# A nanobody interface with ribosomal protein eS24

The target was the small ribosomal subunit protein eS24 from a Candidatus Bathyarchaeota archaeon.

Target sequence: MRWLALKINVISNKRNELLKRNEVIFSISHNGSPTPSRIEVRREIARILKVDAERVYIRKIESVTGAAASIGEAHIYDSQDQAEIIEPEHIIRRNTQQNKGG

Starting nanobody (numbered sequentially, like the target): QVQLVESVGGLVQPGDSLRLSCAASGPISDIHIIAWFRQVPGKEREFVSHIVGRRFTRYADSVEGRFTISRDSAKRTVYLQMNTLAPEDTAAYYCAAISIFDIPDPEGIEYDSWGQGTLVTVSS

Computed backbone of the complex, before any changes:
Amino acid sequence: MRWLALKINVISNKRNELLKRNEVIFSISHNGSPTPSRIEVRREIARILKVDAERVYIRKIESVTGAAASIGEAHIYDSQDQAEIIEPEHIIRRNTQQNKGG
Amino acid sequence: QVQLVESVGGLVQPGDSLRLSCAASGPISDIHIIAWFRQVPGKEREFVSHIVGRRFTRYADSVEGRFTISRDSAKRTVYLQMNTLAPEDTAAYYCAAISIFDIPDPEGIEYDSWGQGTLVTVSS
């Protein structure tokens, strides 16, 4: 267990059989911590749902005004190959650790 | 304590549209999930749609593409726009609310505030 682990709750998990993915809405409780990075959220969602991180793509995270919380959306594909077919390239790039400098 | 009031429903013809509203008499903010459910007498209440925060929406498969949920934070109101109504949409419609902080289990959201319900009838 990490000392300052993120508190993420899955609010909704809808199966999309046509696109072979699950579509998740989640919340993040910050409790005095900064808004977590997209990479941190990706890893934690993967851990919670017990899936490989390369299957998880964070789409959007919005802070909740006046609360130490955020709400977000993620797509969890059945495979990385399926994600590469469907998910926009810029979303894939922001969810991977392969960033070219600047 | 949030009290919820649905707008008056109605009797409509197949293919018609109808917009329901759910007005809150207490504080509702971006931390609330607002949902619509419907129930045909003798059957289980079924999920129709919810909105989480300002814009994260989900729909039951049976209504996706025909129904749209939206909210107006200034008026403390959530709307359900129901297009292309069919007799199968006949039901009592209820709105419900819960804070995102009060959700213990994602598979079993138990909303803690409910409206009284409003009847929508689509003639056959």
């Amino acid at each position: 267990m990490r000392w300052l682990a993120l508190k993420i709750n899955v609010i909704s998990n809808k199966r999309n059989e046509l696109l072979k993915r699950n579509e998740v809405i989640f919340s993040i409780s910050h409790n005095g911590s900064p808004t977590p990075s997209r990479i941190e959220v990706r890893r934690e969602i993967a851990r919670i749902l017990k899936v490989d991180a390369e299957r998880v793509y964070i789409r959007k995270i919005e802070s909740v005004t006046g609360a130490a919380a955020s709400i977000g959306e993620a797509h969890i594909y059945d495979s990385q190959d399926q994600a590469e077919i469907i998910e926009p390239e810029h979303i894939i790039r922001r969810n991977t650790q392969q960033n070219k400098g600047g | 304590q949030v009290q919820l009031v649905e707008s008056v429903g109605g009797l409509v013809q197949p293919g018609d549209s109808l917009r329901l509203s759910c007005a809150a008499s207490g504080p509702i903010s971006d931390i609330h999930i607002i949902a619509w459910f419907r129930q045909v007498p003798g059957k289980e209440r079924e999920f129709v749609s919810h909105i989480v925060g300002r814009r994260f929406t989900r729909y039951a498969d049976s209504v996706e593409g025909r129904f749209t949920i939206s909210r107006d934070s200034a008026k403390r109101t959530v709307y359900l726009q129901m297009n292309t109504l069919a007799p199968e949409d006949t039901a009592a419609y209820y709105c419900a609310a819960i804070s995102i902080f009060d959700i213990p289990d994602p598979e079993g959201i138990e909303y803690d505030s409910w409206g009284q319900g409003t009847l929508v009838t689509v003639s056959s």

All structures and binding effects described here came from computation, and none was measured.

## The CDR loops and the target's strands

The first step was T57Y, in the binder's CDR2, where Thr57 only grazed target Ile25. Computed binding was essentially unchanged, and the starting design remained the running best. Tyr57 made the same marginal contact, suggesting that the extra ring found little surface to cover.

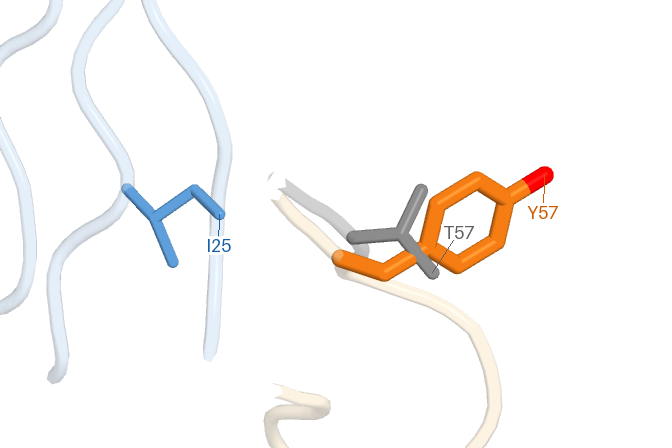
T57Y beside target Ile25, with the old side chain in gray, the new one in orange and target residues in blue. The close-ups each come from a single predicted structure, whose polar contacts are dashed; the text goes by what most predictions agree on, which may be fewer bonds.

The next step, I31A+P106E, changed CDR1's Ile31, which rested against target Val64, and CDR3's Pro106, which lay against target Val10. The modelled interface improved, and this variant became the running best, carrying both substitutions forward. Ala31 only brushed Val64, and Glu106 had no lasting contact with the target. The contacts did not explain the gain, and neither substitution could be credited alone.

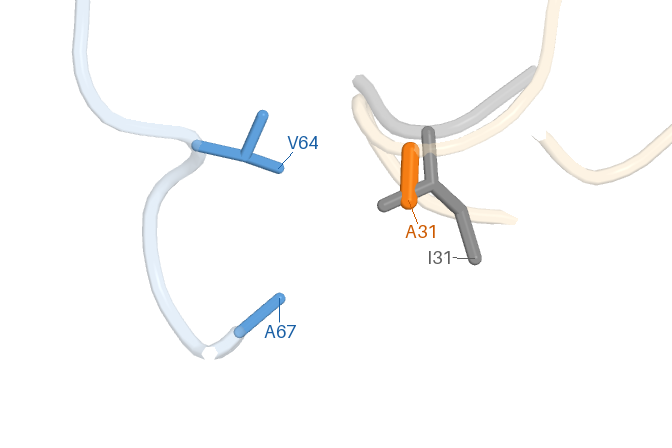
I31A with target Val64 and Ala67.

R58L+I103Y followed. In CDR2, Arg58 hydrogen-bonded to target Ser12 and the backbone of Glu23, lay against Lys14, Glu23 and Ile25, and formed a salt bridge with Glu73. In CDR3, Ile103 lightly touched target Asn9 and Ile11. The pair was predicted to bind far worse, and no reliable binding arrangement emerged. A leucine side chain cannot form hydrogen bonds, which offered one explanation, though the bulkier Tyr103 may also have contributed.

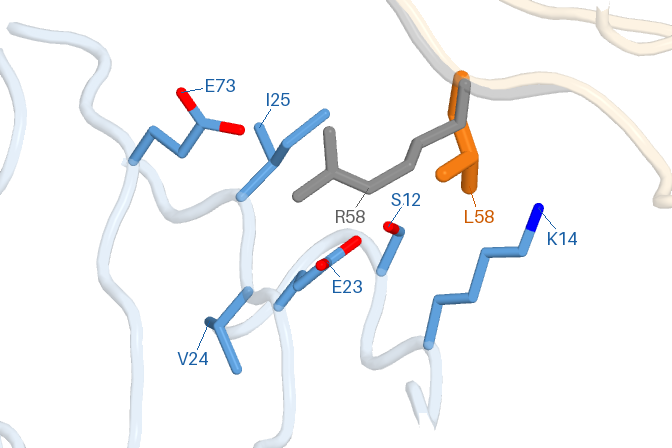
R58L, laid onto the earlier pose, with target Ser12, Lys14, Glu23, Val24, Ile25 and Glu73.

## CDR3 and the surface around target Ile71

I100K replaced the binder isoleucine that sat against target Ser27 and Ile71. The result was a large predicted loss. Lys100 held no persistent contact, neighboring Phe101 picked up target Ile11, Ser27 and Ile71, and binder Asp105 lost its salt bridge with target Lys7. A charged side chain probably suited this mostly nonpolar patch poorly, causing the loop to resettle.

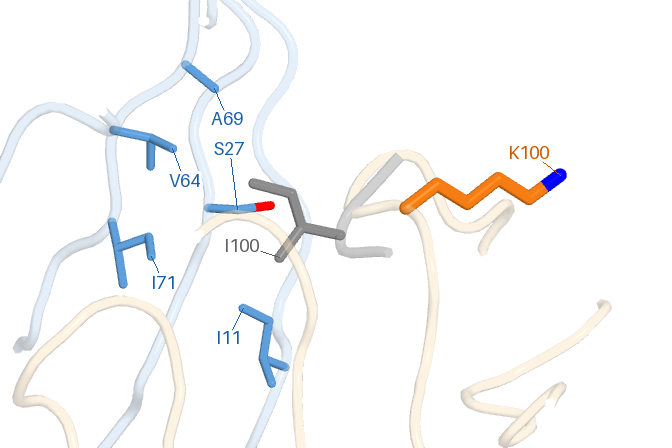
I100K with target Ile11, Ser27, Val64, Ala69 and Ile71.

In T57I+D105Q, the binder residues replaced were Thr57, at the edge of target Ile25, and Asp105, the partner of target Lys7. Predicted binding stayed about level, and the running best was retained. Ile57 still only skimmed Ile25, while Gln105 made faint contact with target Lys7 and Asn9. The salt bridge thus appeared dispensable, as exposed ion pairs often are, since water competes for both charges.

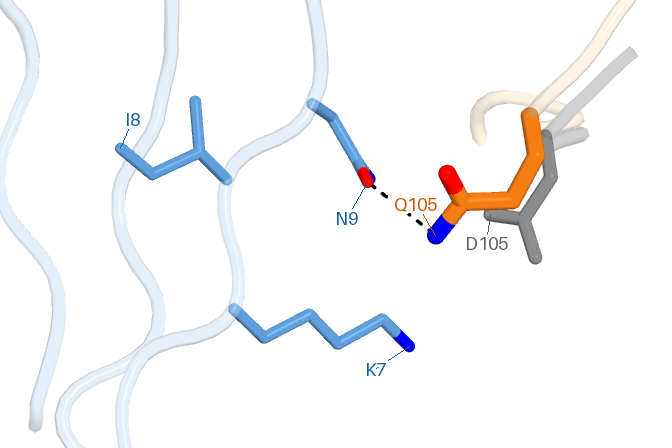
D105Q with target Lys7, Ile8 and Asn9.

F101I+D105S removed the same salt bridge along with the ring of binder Phe101, which covered target Ala67 and Ala69. Computed binding went down. Ile101 scarcely reached target Ser29 and Ala69, and Ser105 made a backbone hydrogen bond with target Asn9. Given the previous step, the lost ring was the likelier cause, since small alanines leave room for a broad side chain. The two effects were not separated, however.

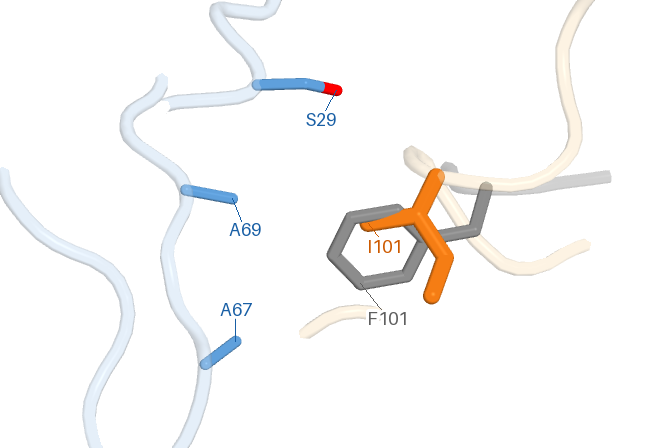
F101I with target Ser29, Ala67 and Ala69.

I100W put the largest aromatic side chain where binder Ile100 met target Ser27 and Ile71. The modelled interface deteriorated sharply. Trp100 kept both contacts and also reached target Ile11, Val64 and Ala69. Touching more of the target did not mean fitting it better, and the rigid indole may have crowded a space suited to isoleucine.

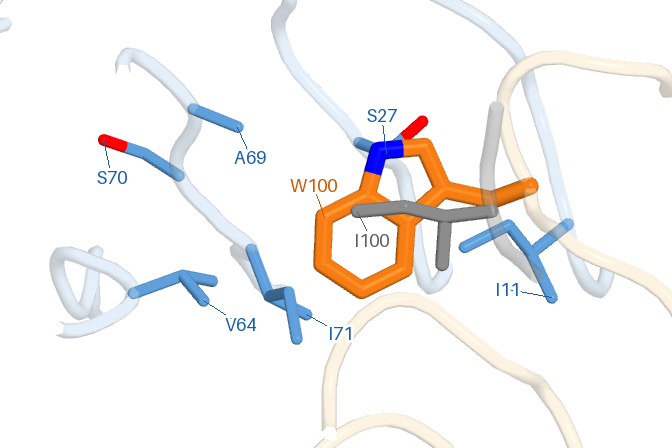
I100W with target Ile11, Ser27, Val64, Ala69, Ser70 and Ile71.

## Where CDR2 and CDR3 share the target's sheet

G53D+R58L combined substitutions at binder Gly53, which just reached target Ile71, and Arg58, with its polar links to target Ser12, Glu23 and Glu73. It was computed to be strongly unfavorable, and the binder could not be placed with confidence. Leu58 had now appeared in two such variants, which cast suspicion on it without isolating it. Asp53 could also have been costly, bringing bulk and charge next to a hydrophobic residue.

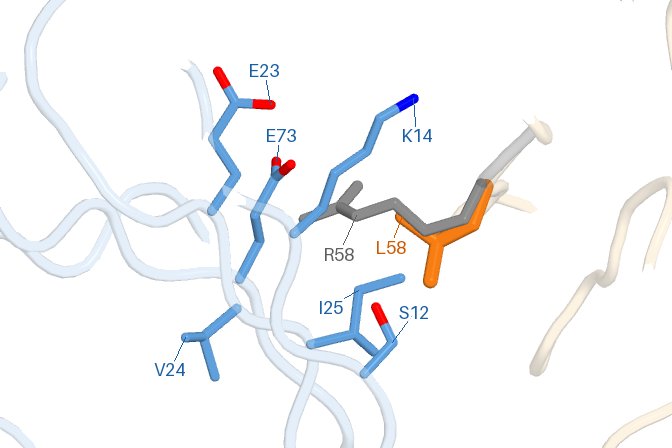
R58L from this variant, superimposed on the earlier pose, with target Ser12, Lys14, Glu23, Val24, Ile25 and Glu73.

With I100F, a smaller aromatic than tryptophan took the place of binder Ile100 against target Ser27 and Ile71. This variant was predicted to bind worse. Phe100 reached the same target residues as Trp100, at a lower cost. Taken with the lysine result, this suggested that the position needed a side chain both nonpolar and compact.

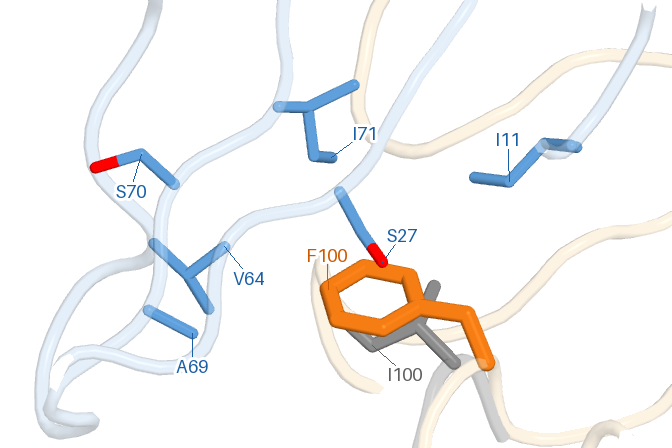
I100F with target Ile11, Ser27, Val64, Ala69, Ser70 and Ile71.

R54E reversed the charge of a CDR2 arginine that had only slight contact with target Glu62. Computed binding fell steeply. Glu54 made no stable contact, and the binder shifted on the target. Repulsion from Glu62 was a plausible cause, because charges act over a distance even where side chains hardly meet.

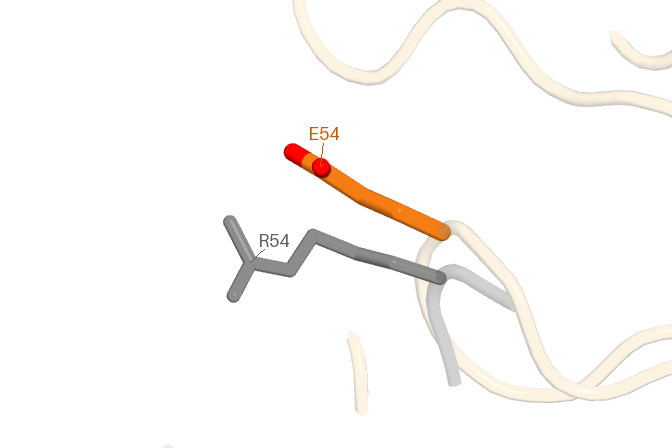
R54E, with the old binder laid onto the new pose and no target residue near enough to draw.

## CDR2 and its neighbors over target Ile11, Ile25 and Ile71

V52Y+R54A altered binder Val52, nestled among target Ile11, Ile25 and Ile71, and Arg54, near target Glu62. A large loss was predicted, with no dependable pose for the complex. Tyrosine may have been too big for the space among the isoleucines, although removing the positive charge at 54 could also have mattered.

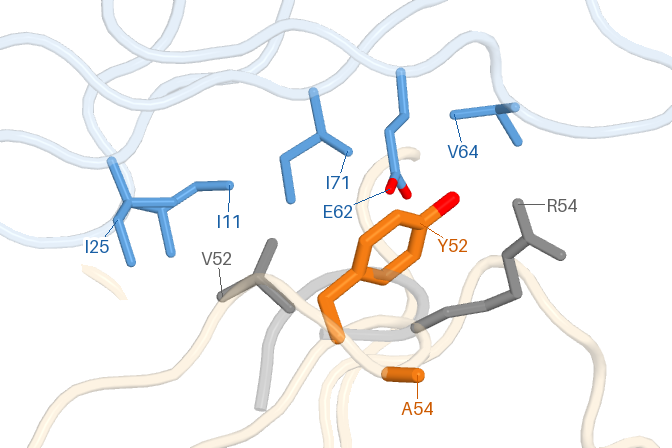
V52Y+R54A with target Ile11, Ile25, Glu62, Val64 and Ile71.

The step I33T+F56L involved CDR1's Ile33, which leaned on target Ile11, and CDR2's Phe56, which spanned target Ile25, Lys60, Glu62, Ile71, Gly72 and Glu73. The combination was computed to be unfavorable. Thr33 kept only a trace of the Ile11 contact, and Leu56 held Ile25, Ile71 and Gly72 but no longer reached the charged residues. Both substitutions reduced nonpolar coverage, so either could have caused the decline.

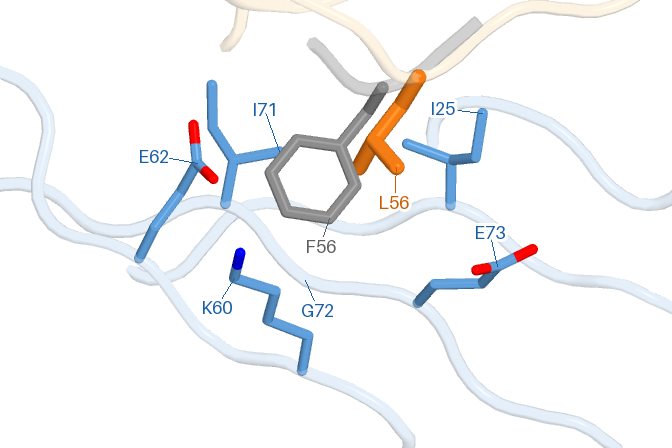
F56L with target Ile25, Lys60, Glu62, Ile71, Gly72 and Glu73.

V52I added a single carbon to the binder valine among target Ile11, Ile25 and Ile71. The modelled interface deteriorated. Ile52 kept Ile11 and Ile71 but lost Ile25. Elsewhere, binder Arg55 stopped resting against target Glu62, and the Asp105 salt bridge with target Lys7 disappeared. The site seemed so snug that even a small enlargement disturbed the fit.

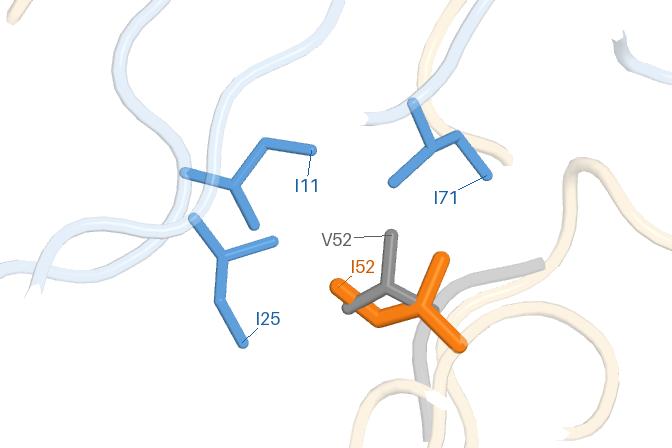
V52I with target Ile11, Ile25 and Ile71.

H50D changed a CDR2 histidine in light contact with target Ile11, Ser12 and Ile25. Predicted binding went down. Asp50 did not engage the target consistently, and binder Ile33 lost its contact with Ile11. A carboxylate is costly to strip of water, and beside these isoleucines it probably found nothing to compensate.

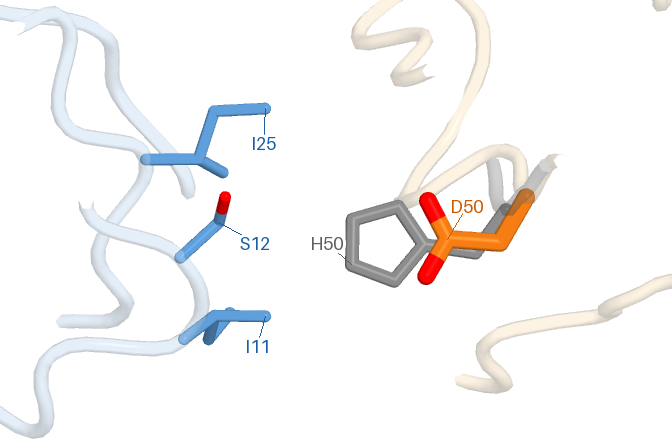
H50D with target Ile11, Ser12 and Ile25.

V52Y+F56Y placed tyrosines at binder Val52, in the isoleucine cluster, and Phe56, which stretched from target Ile25 and Ile71 to Lys60, Glu62 and Glu73. The variant was predicted to bind much worse, and its placement on the target was uncertain. Crowding by Tyr52 would fit all the steps at that position, while the effect of the hydroxyl at 56 remained unknown.

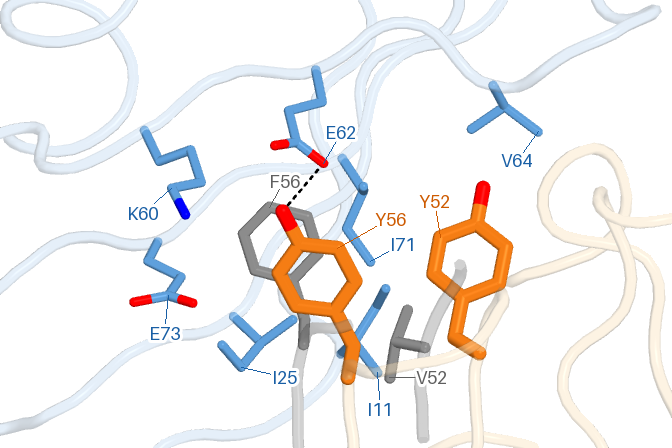
V52Y+F56Y with target Ile11, Ile25, Lys60, Glu62, Val64, Ile71 and Glu73.

## The flanks near target Val64 and Ser12

D30F exchanged a CDR1 aspartate lying against target Val64 for an aromatic residue. Computed binding hardly moved, so the running best stood. Phe30 only grazed target Val64 and Ile71, and presumably buried too little of its ring to help.

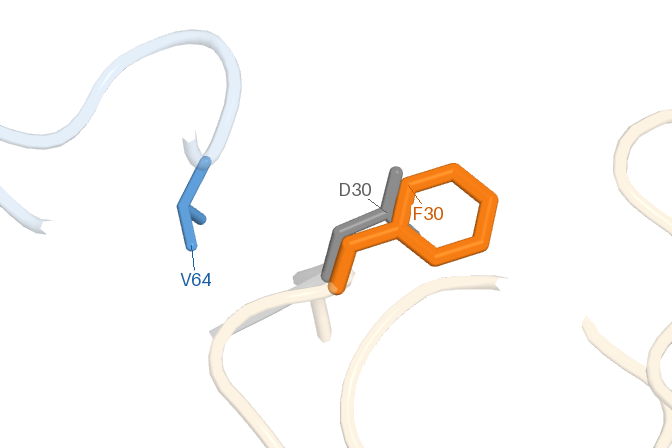
D30F with target Val64.

R58H revisited the binder arginine that hydrogen-bonded to target Ser12 and the Glu23 backbone and paired with Glu73. It brought a predicted gain and became the running best. His58 kept both hydrogen bonds and lay against target Ser12, Lys14, Val24 and Ile25, without the salt bridge. Binder His50 gained a hydrogen bond to Ser12, while Ile33 lost contact with target Ile11. The compact ring may have fitted more closely and avoided repulsion from Lys14, while retaining the hydrogen bonding that leucine lacks.

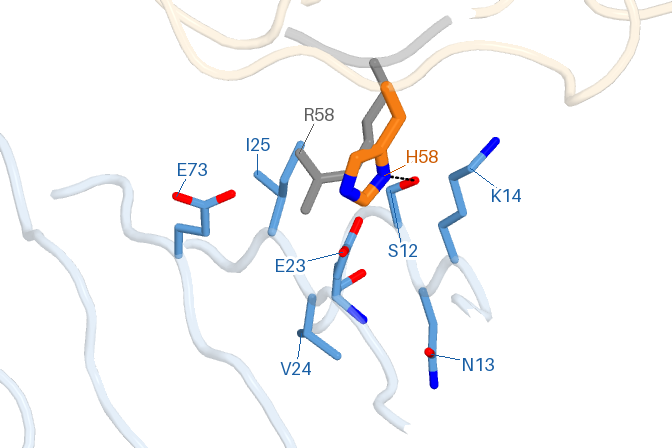
R58H with target Ser12, Asn13, Lys14, Glu23, Val24, Ile25 and Glu73.

## What this target wants from a binder

The best design overall carried I31A+P106E+R58H. It was predicted to bind far better than the starting nanobody, with moderate confidence in the modelled interface.

Final sequence: QVQLVESVGGLVQPGDSLRLSCAASGPISDAHIIAWFRQVPGKEREFVSHIVGRRFTHYADSVEGRFTISRDSAKRTVYLQMNTLAPEDTAAYYCAAISIFDIPDEEGIEYDSWGQGTLVTVSS

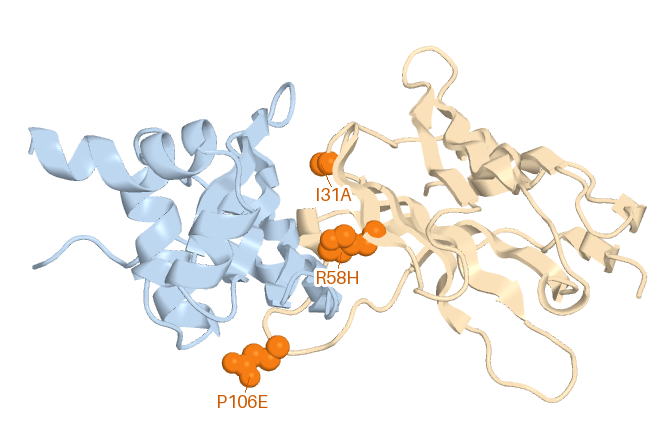
The final complex, with the target in pale blue, the binder in pale orange and the side chains that differ from the start as orange spheres.

The predictions favored close-fitting nonpolar residues over the target's Ile11, Ile25 and Ile71: a small valine at binder position 52 and a compact isoleucine at 100. Phenylalanine appeared to suit position 56, across the sheet, and 101, over target Ala67 and Ala69, although both were changed only in combinations.

Around this core, the models favored polar complementarity. Binder His50 and His58 hydrogen-bonded to target Ser12, with His58 also reaching the Glu23 backbone. Binder Arg54 and Arg55 formed salt bridges with target Glu62, although Arg55 also sat near the like charge of Lys60. Target Lys14 was held by the framework's Asp61 and Glu64 and a backbone hydrogen bond with Tyr59, none of which was varied. Binder positions 30, 57 and 105 appeared more tolerant.

The predictions argued against enlarging binder position 52, placing lysine or an aromatic ring at 100, introducing an acid at 50 or 54 and, less certainly, using leucine at 58. At this site, they favored matching size and polarity over simply adding contacts.